The target is a winged helix-turn-helix domain-containing protein from Corynebacterium.

Target sequence: MLLHISRDHPTPIPAQIAAGIRDAVATGALSPNDAIPSTRSLAEQLGVSRGSVVTAYDQLEGEGYLLTSQGAPTRIHPD

Starting nanobody, numbered sequentially along its chain: QVQLQESGGGLVQAGGSLRLSCAASGQTSSLATMGWFRQAPGKEREFVALIWLADGSTYYADSVQGRFTISRDNAETTVYLQMNSLKPEDTAVYYCAASTNVFAHRPGEFDYWGQGTQVTVSS

The predicted pose of the binder on its target:
């Protein structure tokens, strides 16, 4: 799966990242318990600030899409 | 284009250790992830371990957690799998894989594969 980010779009970068991951979960491109990249790794691949990815991951965790734990990769929440 | 070459397979007694190596060559600057998969006779290829190349973070299958360690040589695009406390159930052909996609997790999501190296663990 690939995330696409547009800097010319009115939607802020963090919201675009969060929406892309939400859509991937909804379509089954990301499944429950899938490990997802660190914020640093995703920021490098997308060419965006790490802060934008941190913001998106925080939002997704608050919405119940992501599960974080110390010393382990972030995962798609099991439900 | 990326070429992957595994080495280090062999025969080992249960409880023993092996270290696999995977050397990547070619257009390696585009790679985001590298990892190891294995395939036992009559079974599907299954995930073993993954490393994200940007920051060296790692992820393991539950069946190998605590026994296997994936690592890399920062000076070259070479990835290692240290396999400790080996069990007969670890017997398989081990494949190195690489992807340009940081989300790659399942075999169909990896773009490049090695030829495989046999690991046989005797009881």
């Amino acid at each position: 799966m690939l995330l696409h980010i547009s800097r010319d779009h009115p939607t802020p970068i963090p919201a675009q990242i969060a929406a892309g991951i939400r859509d991937a979960v909804a379509t089954g491109a990301l499944s429950p318990n899938d490990a997802i990249p660190s914020t640093r790794s995703l920021a490098e691949q997308l060419g965006v600030s790490r802060g934008s990815v941190v913001t998106a991951y925080d939002q997704l965790e608050g919405e119940g899409y992501l599960l974080t734990s110390q010393g382990a990769p972030t995962r798609i929440h099991p439900d | 284009q990326v070429q992957l070459q595994e080495s280090g397979g062999g025969l080992v007694q249960a409880g023993g250790s092996l270290r696999l190596s995977c050397a990547a060559s070619g257009q390696t600057s585009s790679l985001a992830t590298m990892g190891w998969f294995r395939q036992a006779p009559g079974k599907e290829r299954e995930f073993v371990a993954l490393i994200w190349l940007a920051d060296g973070s790692t992820y393991y299958a539950d069946s190998v957690q605590g026994r296997f360690t994936i690592s890399r040589d920062n000076a070259e695009t070479t990835v290692y799998l240290q396999m400790n406390s080996l069990k007969p159930e670890d017997t398989a052909v081990y494949y190195c894989a690489a992807s340009t996609n940081v989300f790659a997790h399942r075999p169909g999501e990896f773009d490049y594969w090695g030829q495989g190296t046999q690991v046989t663990v005797s009881s």

All structures and outcomes described here are computed predictions, and none comes from an experiment.

## Candidate 1: Tyr59His

The predicted affinity of the Tyr59His variant, set against the starting design, comes out about even. In the binder's CDR2, Tyr59 lies against the target's Ala35, Pro73 and Arg75 and hydrogen-bonds to Arg75. The shorter histidine keeps Ala35 and Pro73 but gives up Arg75, which suggests that bond is dispensable. In CDR3, Asn101 loses its hydrogen bond to the backbone of the target's Met1, and Phe103 trades Met1 for Leu2. The starting design remains the running best.

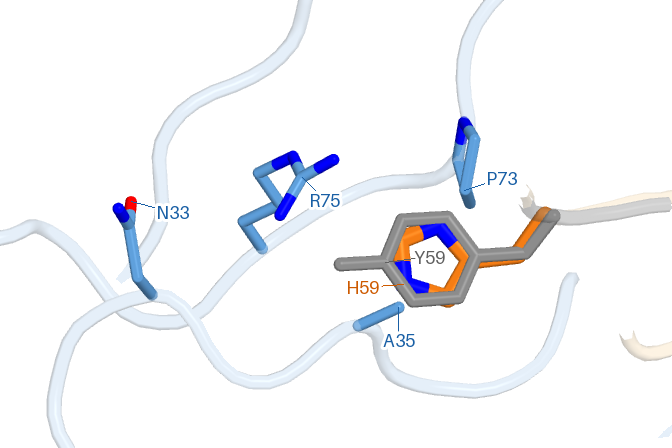
Tyr59His, with the old side chain in gray, the new one in orange, and the target's Asn33, Ala35, Pro73 and Arg75 in blue. Throughout, dashed lines are the polar contacts of just the one model drawn; the text goes by what most predictions agree on, which may be fewer bonds.

## Candidate 2: Thr33Asn + Trp52Leu

The binder with Thr33Asn + Trp52Leu is predicted to underperform the running best by a wide margin. Thr33 in CDR1 has no lasting contact with the target, whereas Trp52 in CDR2 covers the target's Ile36, Pro37 and Ser41. The variant cannot be placed reliably. Leucine may be too small to replace the broad indole ring, though Asn33 could also disturb the binder's own loops.

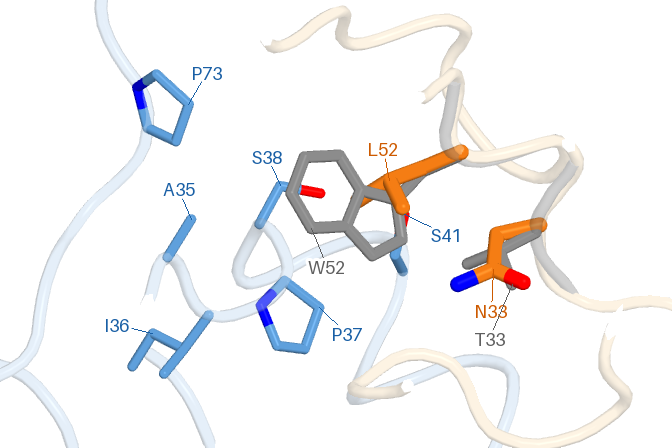
Thr33Asn + Trp52Leu laid onto the earlier design's pose, near the target's Ile36, Pro37 and Ser41.

## Candidate 3: Ala32Gln

Ala32Gln greatly weakens predicted binding. Ala32 in CDR1 only grazes the target's Gln45, and with glutamine there the binder has no dependable position on the target. So faint a contact does not explain the loss, although there may simply be no room for a longer side chain.

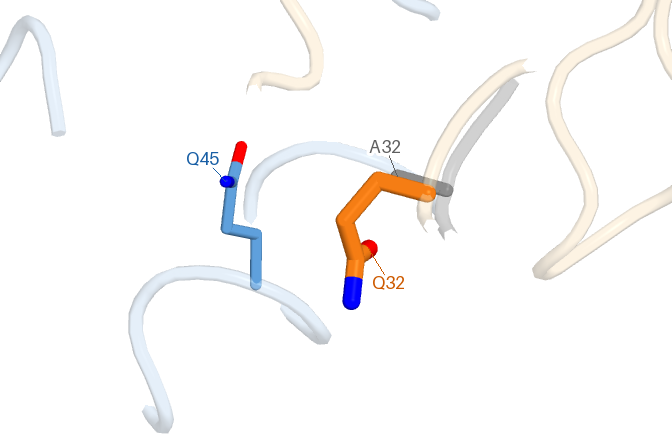
Ala32Gln beside the target's Gln45.

## Candidate 4: Phe103Met + His105Ser

Introducing Phe103Met + His105Ser into the binder sharply lowers its predicted affinity for the target. Phe103 in CDR3 nestles among the target's Met1, Leu3, Leu30, Ile36, Pro37 and Leu42, a hydrophobic pocket, while His105 only brushes Asp34. No convincing complex forms. Losing the ring is the likelier cause, but this pair cannot separate the two swaps.

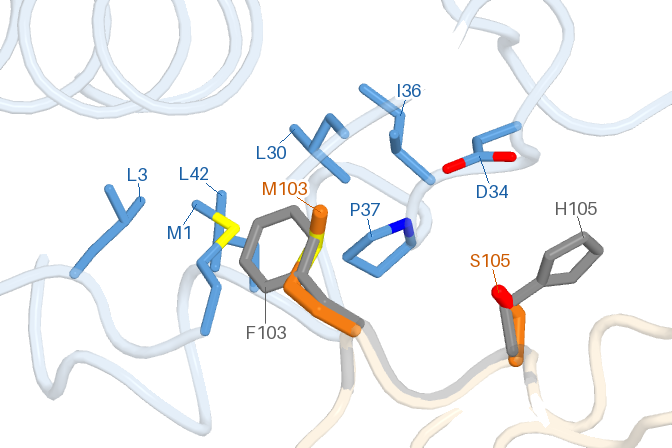
Phe103Met + His105Ser laid onto the earlier design's pose, with the target's Leu3, Leu30, Asp34, Ile36 and Leu42.

## Candidate 5: Phe103Leu

The modelled affinity of the Phe103Leu variant comes out far behind that of the running best. This swap isolates position 103, and it is enough to leave the binder's placement uncertain. Leucine is hydrophobic too, so greasiness alone seems insufficient: the pocket probably needs the reach and flat shape of the aromatic ring.

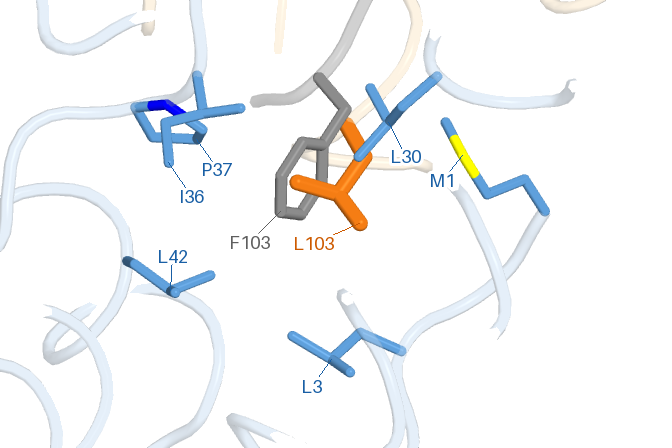
Phe103Leu among the target's Met1, Leu3, Leu30, Ile36, Pro37 and Leu42.

## Candidate 6: Ser57Val + Thr100Ser + Asn101Asp + Glu109Gln

The binder with Ser57Val + Thr100Ser + Asn101Asp + Glu109Gln is predicted to outbind the running best. The clearest change is in CDR3, where Asn101 hydrogen-bonds to the backbone of the target's Met1, but Asp101 rests against Met1 and bonds to the backbone of Leu2. A carboxylate is a good acceptor for an exposed backbone NH. The binder's Phe103 also shifts from Met1 to Leu2, and its Val102 gains the target's Leu42.

Ser100 keeps the threonine's backbone hydrogen bond to the target's Gln45. Position 57 in CDR2 exchanges a faint touch on Ser38 for one on Pro73, and position 109 still just skims Ala29. A better-seated CDR3 may explain the gain, though no swap can take sole credit. All four carry forward into the new running best.

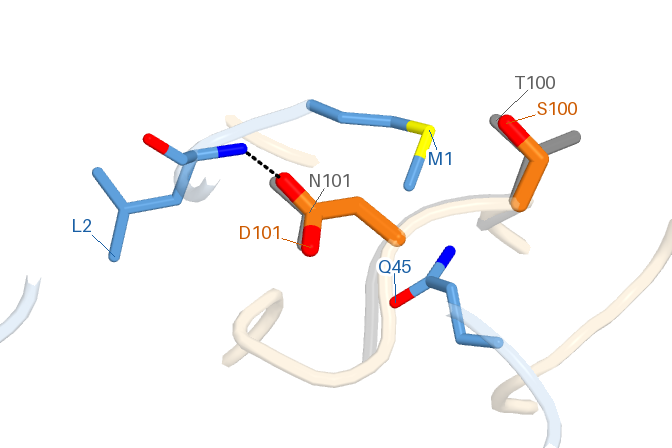
Thr100Ser and Asn101Asp beside the target's Met1, Leu2 and Gln45.

## Candidate 7: Arg106Ser

Arg106Ser weakens predicted binding. Arg106 in CDR3 forms a salt bridge with the target's Asp34, while the short serine makes no lasting contact. The binder's Val102 also loses the target's Leu42. Position 106 appears to need a side chain that can reach Asp34, so arginine stays in the running best.

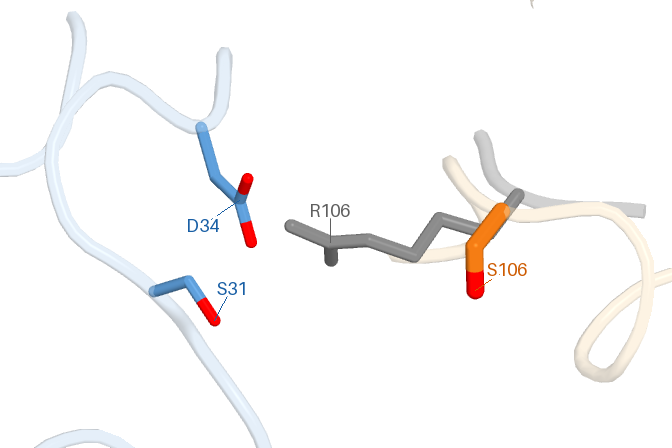
Arg106Ser near the target's Ser31 and Asp34.

## Candidate 8: Tyr59His

Introducing Tyr59His into the current binder raises its predicted affinity for the target. Tyrosine again touches the target's Ala35, Pro73 and Arg75, with a hydrogen bond to Arg75, while histidine here keeps only Ala35. Those losses do not explain an improvement. The same swap is neutral in candidate 1, so its value seems to depend on the rest of the binder. His59 joins the running best.

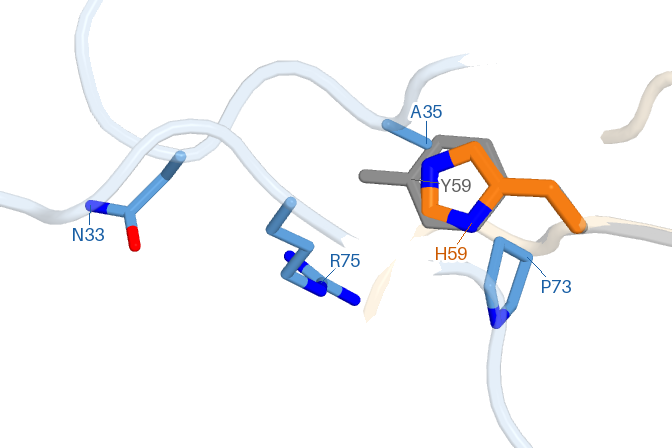
Tyr59His with the target's Asn33, Ala35, Pro73 and Arg75.

## Candidate 9: Asp55Arg + Thr58Ala + Ser100Lys + Arg106Leu

The computed affinity of the Asp55Arg + Thr58Ala + Ser100Lys + Arg106Leu variant falls far behind the running best, and its placement is unreliable. Asp55 in CDR2 hydrogen-bonds to the target's Ser38 and Ser41 and lies against Arg40, so arginine would put like charges together. Leucine cannot reproduce the bonds from Arg106 to the target's Ser31 and Asp34. Thr58 only grazes Pro73, and Ser100 binds Gln45 through its backbone. The first two losses look the most damaging, but neither is isolated.

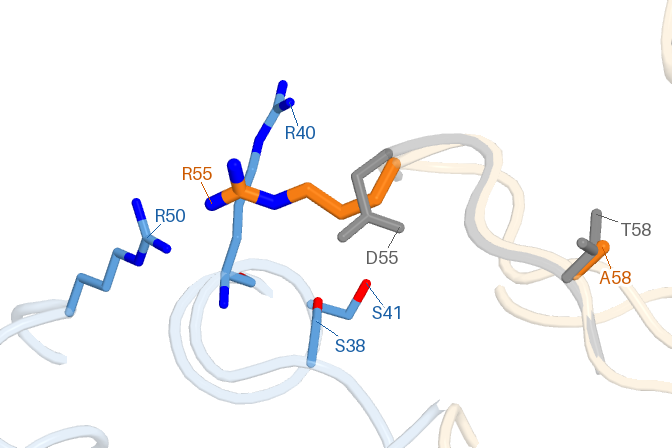
Asp55Arg and Thr58Ala laid onto the earlier design's pose, near the target's Ser38, Arg40, Ser41 and Arg50.

## Candidate 10: His105Leu + Arg106His

The binder with His105Leu + Arg106His is predicted to outbind the running best by a wide margin. Beforehand, His105 touches the target's Ala35 and hydrogen-bonds to its backbone, while Arg106 bonds to Ser31 and forms the salt bridge with Asp34. Afterwards both CDR3 residues converge on Asp34: Leu105 leans against it, and His106 both touches it and hydrogen-bonds to it. The binder's Gln109 also gains a hydrogen bond to the backbone of the target's Ala29.

An exposed salt bridge competes with water, so a snug, partly sheltered hydrogen bond may be worth more here. The credit belongs to the pair, and both swaps enter the running best.

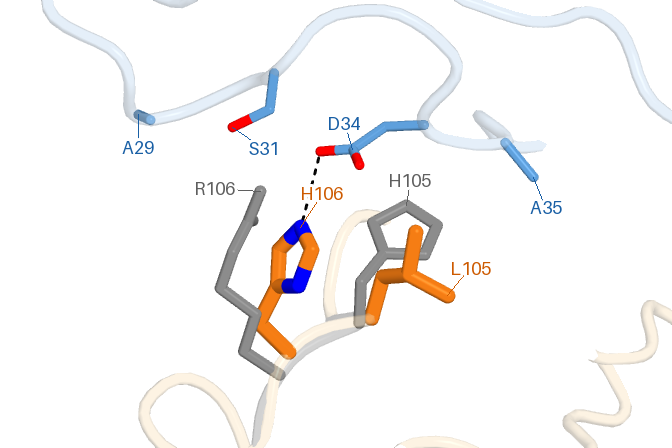
His105Leu + Arg106His with the target's Ala29, Ser31, Asp34 and Ala35.

## Candidate 11: Ala54Arg + His59Tyr + Ser100Met + His106Arg

Ala54Arg + His59Tyr + Ser100Met + His106Arg weakens predicted binding. Where Ala54 in CDR2 hardly meets the target, arginine forms a salt bridge with Glu44. Tyr59 regains the target's Arg75, Arg106 restores the salt bridge to Asp34, and Met100 keeps the backbone bond to Gln45. However, the binder's Asp101 and Phe103 slip from the target's Leu2 back to Met1, and Val102 loses Leu42. The added polar contacts apparently do not make up for a less favorable CDR3 fit.

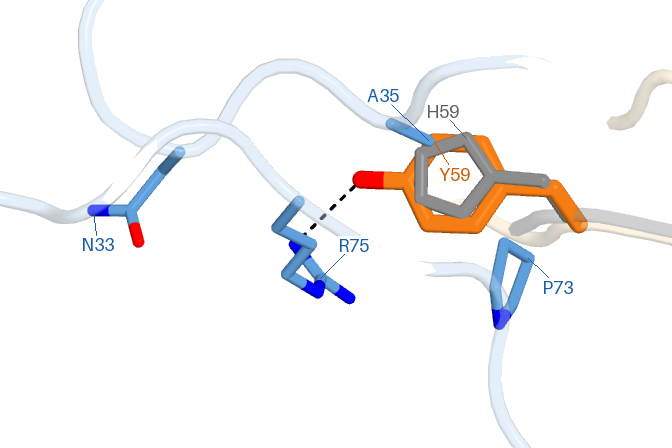
His59Tyr with the target's Asn33, Ala35, Pro73 and Arg75.

## Candidate 12: His59Tyr + Val102Ile

Introducing His59Tyr + Val102Ile into the binder lowers its predicted affinity for the target. Val102 sits against the target's Pro37 and the helix residues Ser41, Leu42 and Gln45. Isoleucine touches the same residues but loses the backbone hydrogen bond to Gln45, perhaps because its extra carbon nudges the loop. Tyr59 recovers Arg75, and Asp101 and Phe103 again move from the target's Leu2 to Met1. That shift accompanies both returns to tyrosine, though either swap could cause the loss here.

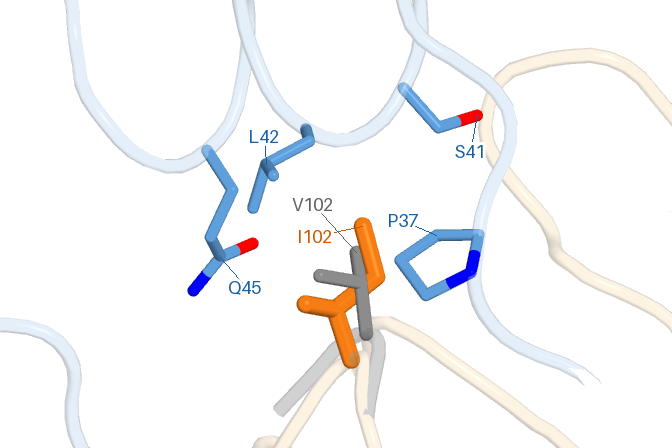
Val102Ile against the target's Pro37, Ser41, Leu42 and Gln45.

## Candidate 13: Ala54Ser + Asp55Asn + Val57Thr + His59Leu

The expected affinity of the Ala54Ser + Asp55Asn + Val57Thr + His59Leu variant comes out far behind the running best. These CDR2 swaps leave no trustworthy binding arrangement. Ala54 and Val57 have only glancing contacts, but Asp55 hydrogen-bonds to the target's Ser38 and Ser41, and His59 lies against Ala35 and Pro73. Neutral asparagine may hold the serines less well, and leucine lacks a flat ring. Their separate effects are unknown.

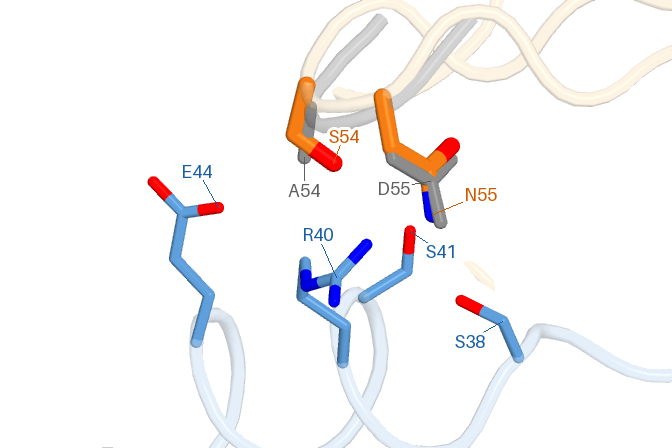
Ala54Ser and Asp55Asn laid onto the earlier design's pose, beside the target's Ser38, Arg40, Ser41 and Glu44.

## Candidate 14: Val102His

The binder with Val102His is predicted to fall far short of the running best. Valine fits between the target's Pro37 and the helix carrying Leu42 and Gln45, whereas the histidine variant finds no reliable position. A larger, polar ring probably cannot enter this space, which agrees with the hint from isoleucine that room is limited.

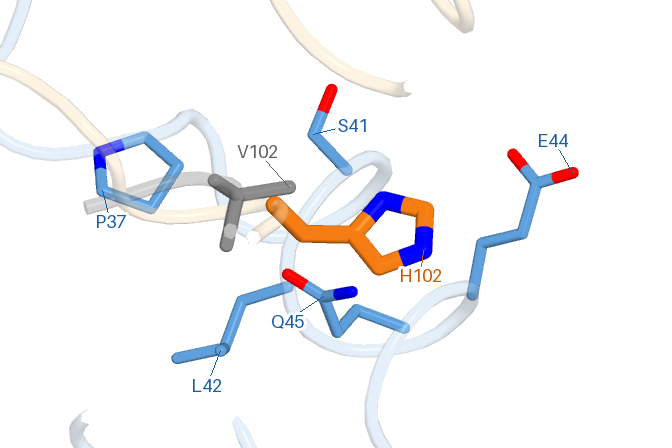
Val102His laid onto the earlier design's pose, with the target's Pro37, Ser41, Leu42 and Gln45.

## Candidate 15: Ala54Ile + Leu105Lys

Ala54Ile + Leu105Lys greatly weakens predicted binding. Ala54 just brushes the target's Ser41 and Glu44, and Leu105 leans on Asp34. Lysine might seem a natural partner for that aspartate, yet no credible complex emerges. Branched isoleucine may crowd the target's helix, or lysine may spoil the close fit at Asp34; the pair cannot tell us which.

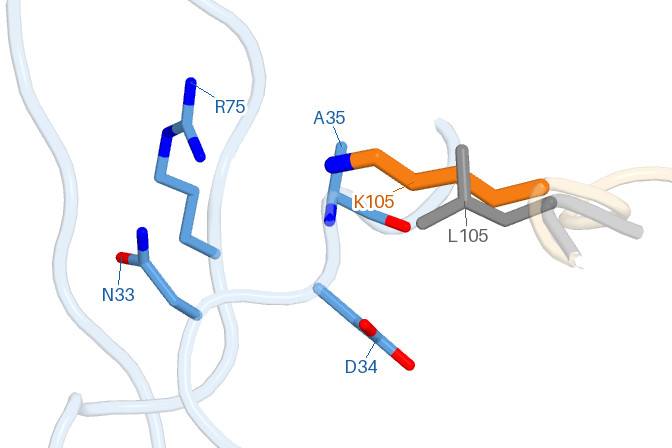
Leu105Lys laid onto the earlier design's pose, near the target's Asn33, Asp34, Ala35 and Arg75.

## Candidate 16: Phe103Ile + Leu105Gly

Introducing Phe103Ile + Leu105Gly into the binder steeply lowers its modelled affinity and leaves its position unresolved. In the running best, Phe103 reaches the target's Leu2, Leu3, Ile21, Leu30, Ile36, Pro37 and Leu42. Isoleucine probably underfills this pocket, as leucine seems to. Glycine also removes the side chain that covers the target's Asp34 and may loosen CDR3.

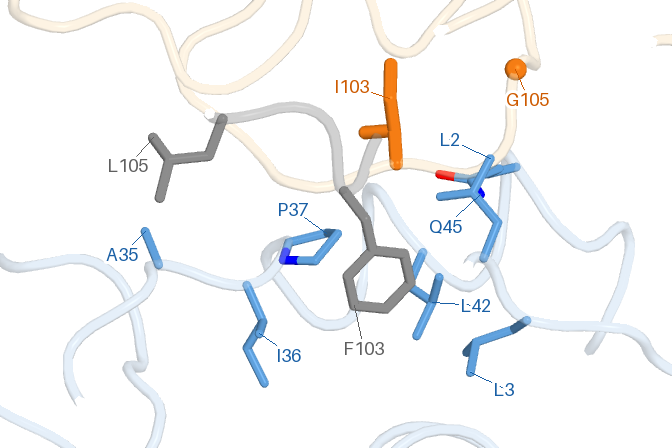
Phe103Ile + Leu105Gly with the target's Leu2, Leu3, Ala35, Ile36, Pro37 and Leu42.

## Candidate 17: His59Leu + Asp101Phe

The predicted affinity of the His59Leu + Asp101Phe variant lands far behind the running best, with no settled placement. Asp101 touches the target's Met1 and hydrogen-bonds to the backbone of Leu2, a bond that a phenylalanine side chain cannot make. Leucine also replaces the ring lying against the target's Ala35 and Pro73. Since His59Leu appears in candidate 13 too, position 101 cannot be blamed alone.

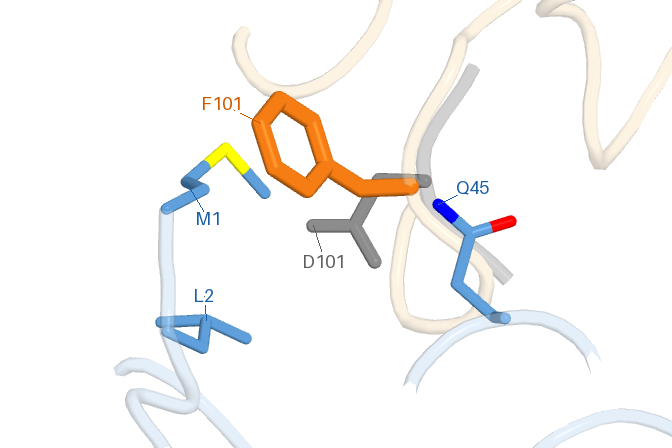
Asp101Phe beside the target's Met1, Leu2 and Gln45.

## Candidate 18: Asp55Asn + Ser100Phe + Phe103Leu + Leu105Pro

The binder with Asp55Asn + Ser100Phe + Phe103Leu + Leu105Pro is predicted to underperform the running best severely, and its position is again uncertain. Phe103Leu, very damaging alone in candidate 5, may be enough to explain this. The other swaps alter the partner of the target's Ser38 and Ser41, add bulk near Gln45, and constrain the binder's backbone beside Asp34.

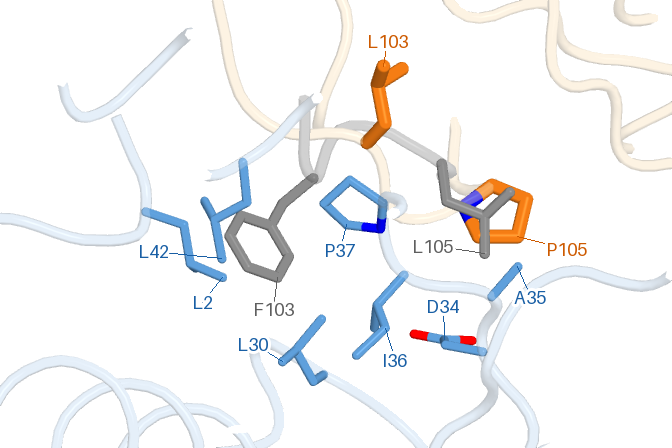
Phe103Leu and Leu105Pro laid onto the earlier design's pose, with the target's Leu2, Leu30, Asp34, Ile36 and Leu42.

## The best design and what the target wants

Candidate 10 is the best overall, with a confidently modelled interface and predicted binding far better than the starting design's. It carries Ser57Val + Tyr59His + Thr100Ser + Asn101Asp + His105Leu + Arg106His + Glu109Gln.

Final sequence: QVQLQESGGGLVQAGGSLRLSCAASGQTSSLATMGWFRQAPGKEREFVALIWLADGVTHYADSVQGRFTISRDNAETTVYLQMNSLKPEDTAVYYCAASSDVFALHPGQFDYWGQGTQVTVSS

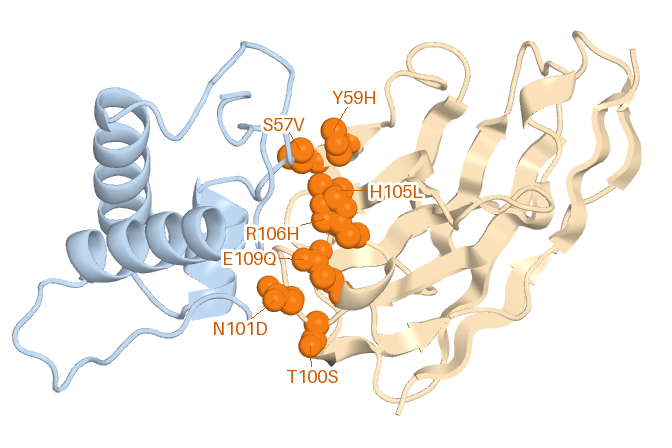
The final complex, with the target in pale blue, the binder in pale orange, and side chains that differ from the start as orange spheres.

The predictions favor a CDR3 anchored by Phe103 in the target's hydrophobic pocket, with compact Val102 against the neighboring helix. Around this core, they favor Ser100 holding the target's Gln45 through its backbone, Asp101 bonding to the backbone of Leu2, Leu105 and His106 closing around Asp34, and Gln109 reaching the backbone of Ala29. These surrounding residues arrive in groups, so their individual worth is less certain.

In CDR2, the predictions favor broad Trp52 over the target's Ile36, Pro37 and Pro73, Asp55 as an acceptor for Ser38 and Ser41, and the small ring of His59 against Ala35 and Pro73.

The clearest things to avoid are an aliphatic residue at binder position 103, a bulky polar one at 102, a long one at 32, and one at 106 too short to reach the target's Asp34. Extra salt bridges are no guarantee of improvement: for this target, the predictions favor close fit and well-placed hydrogen bonds.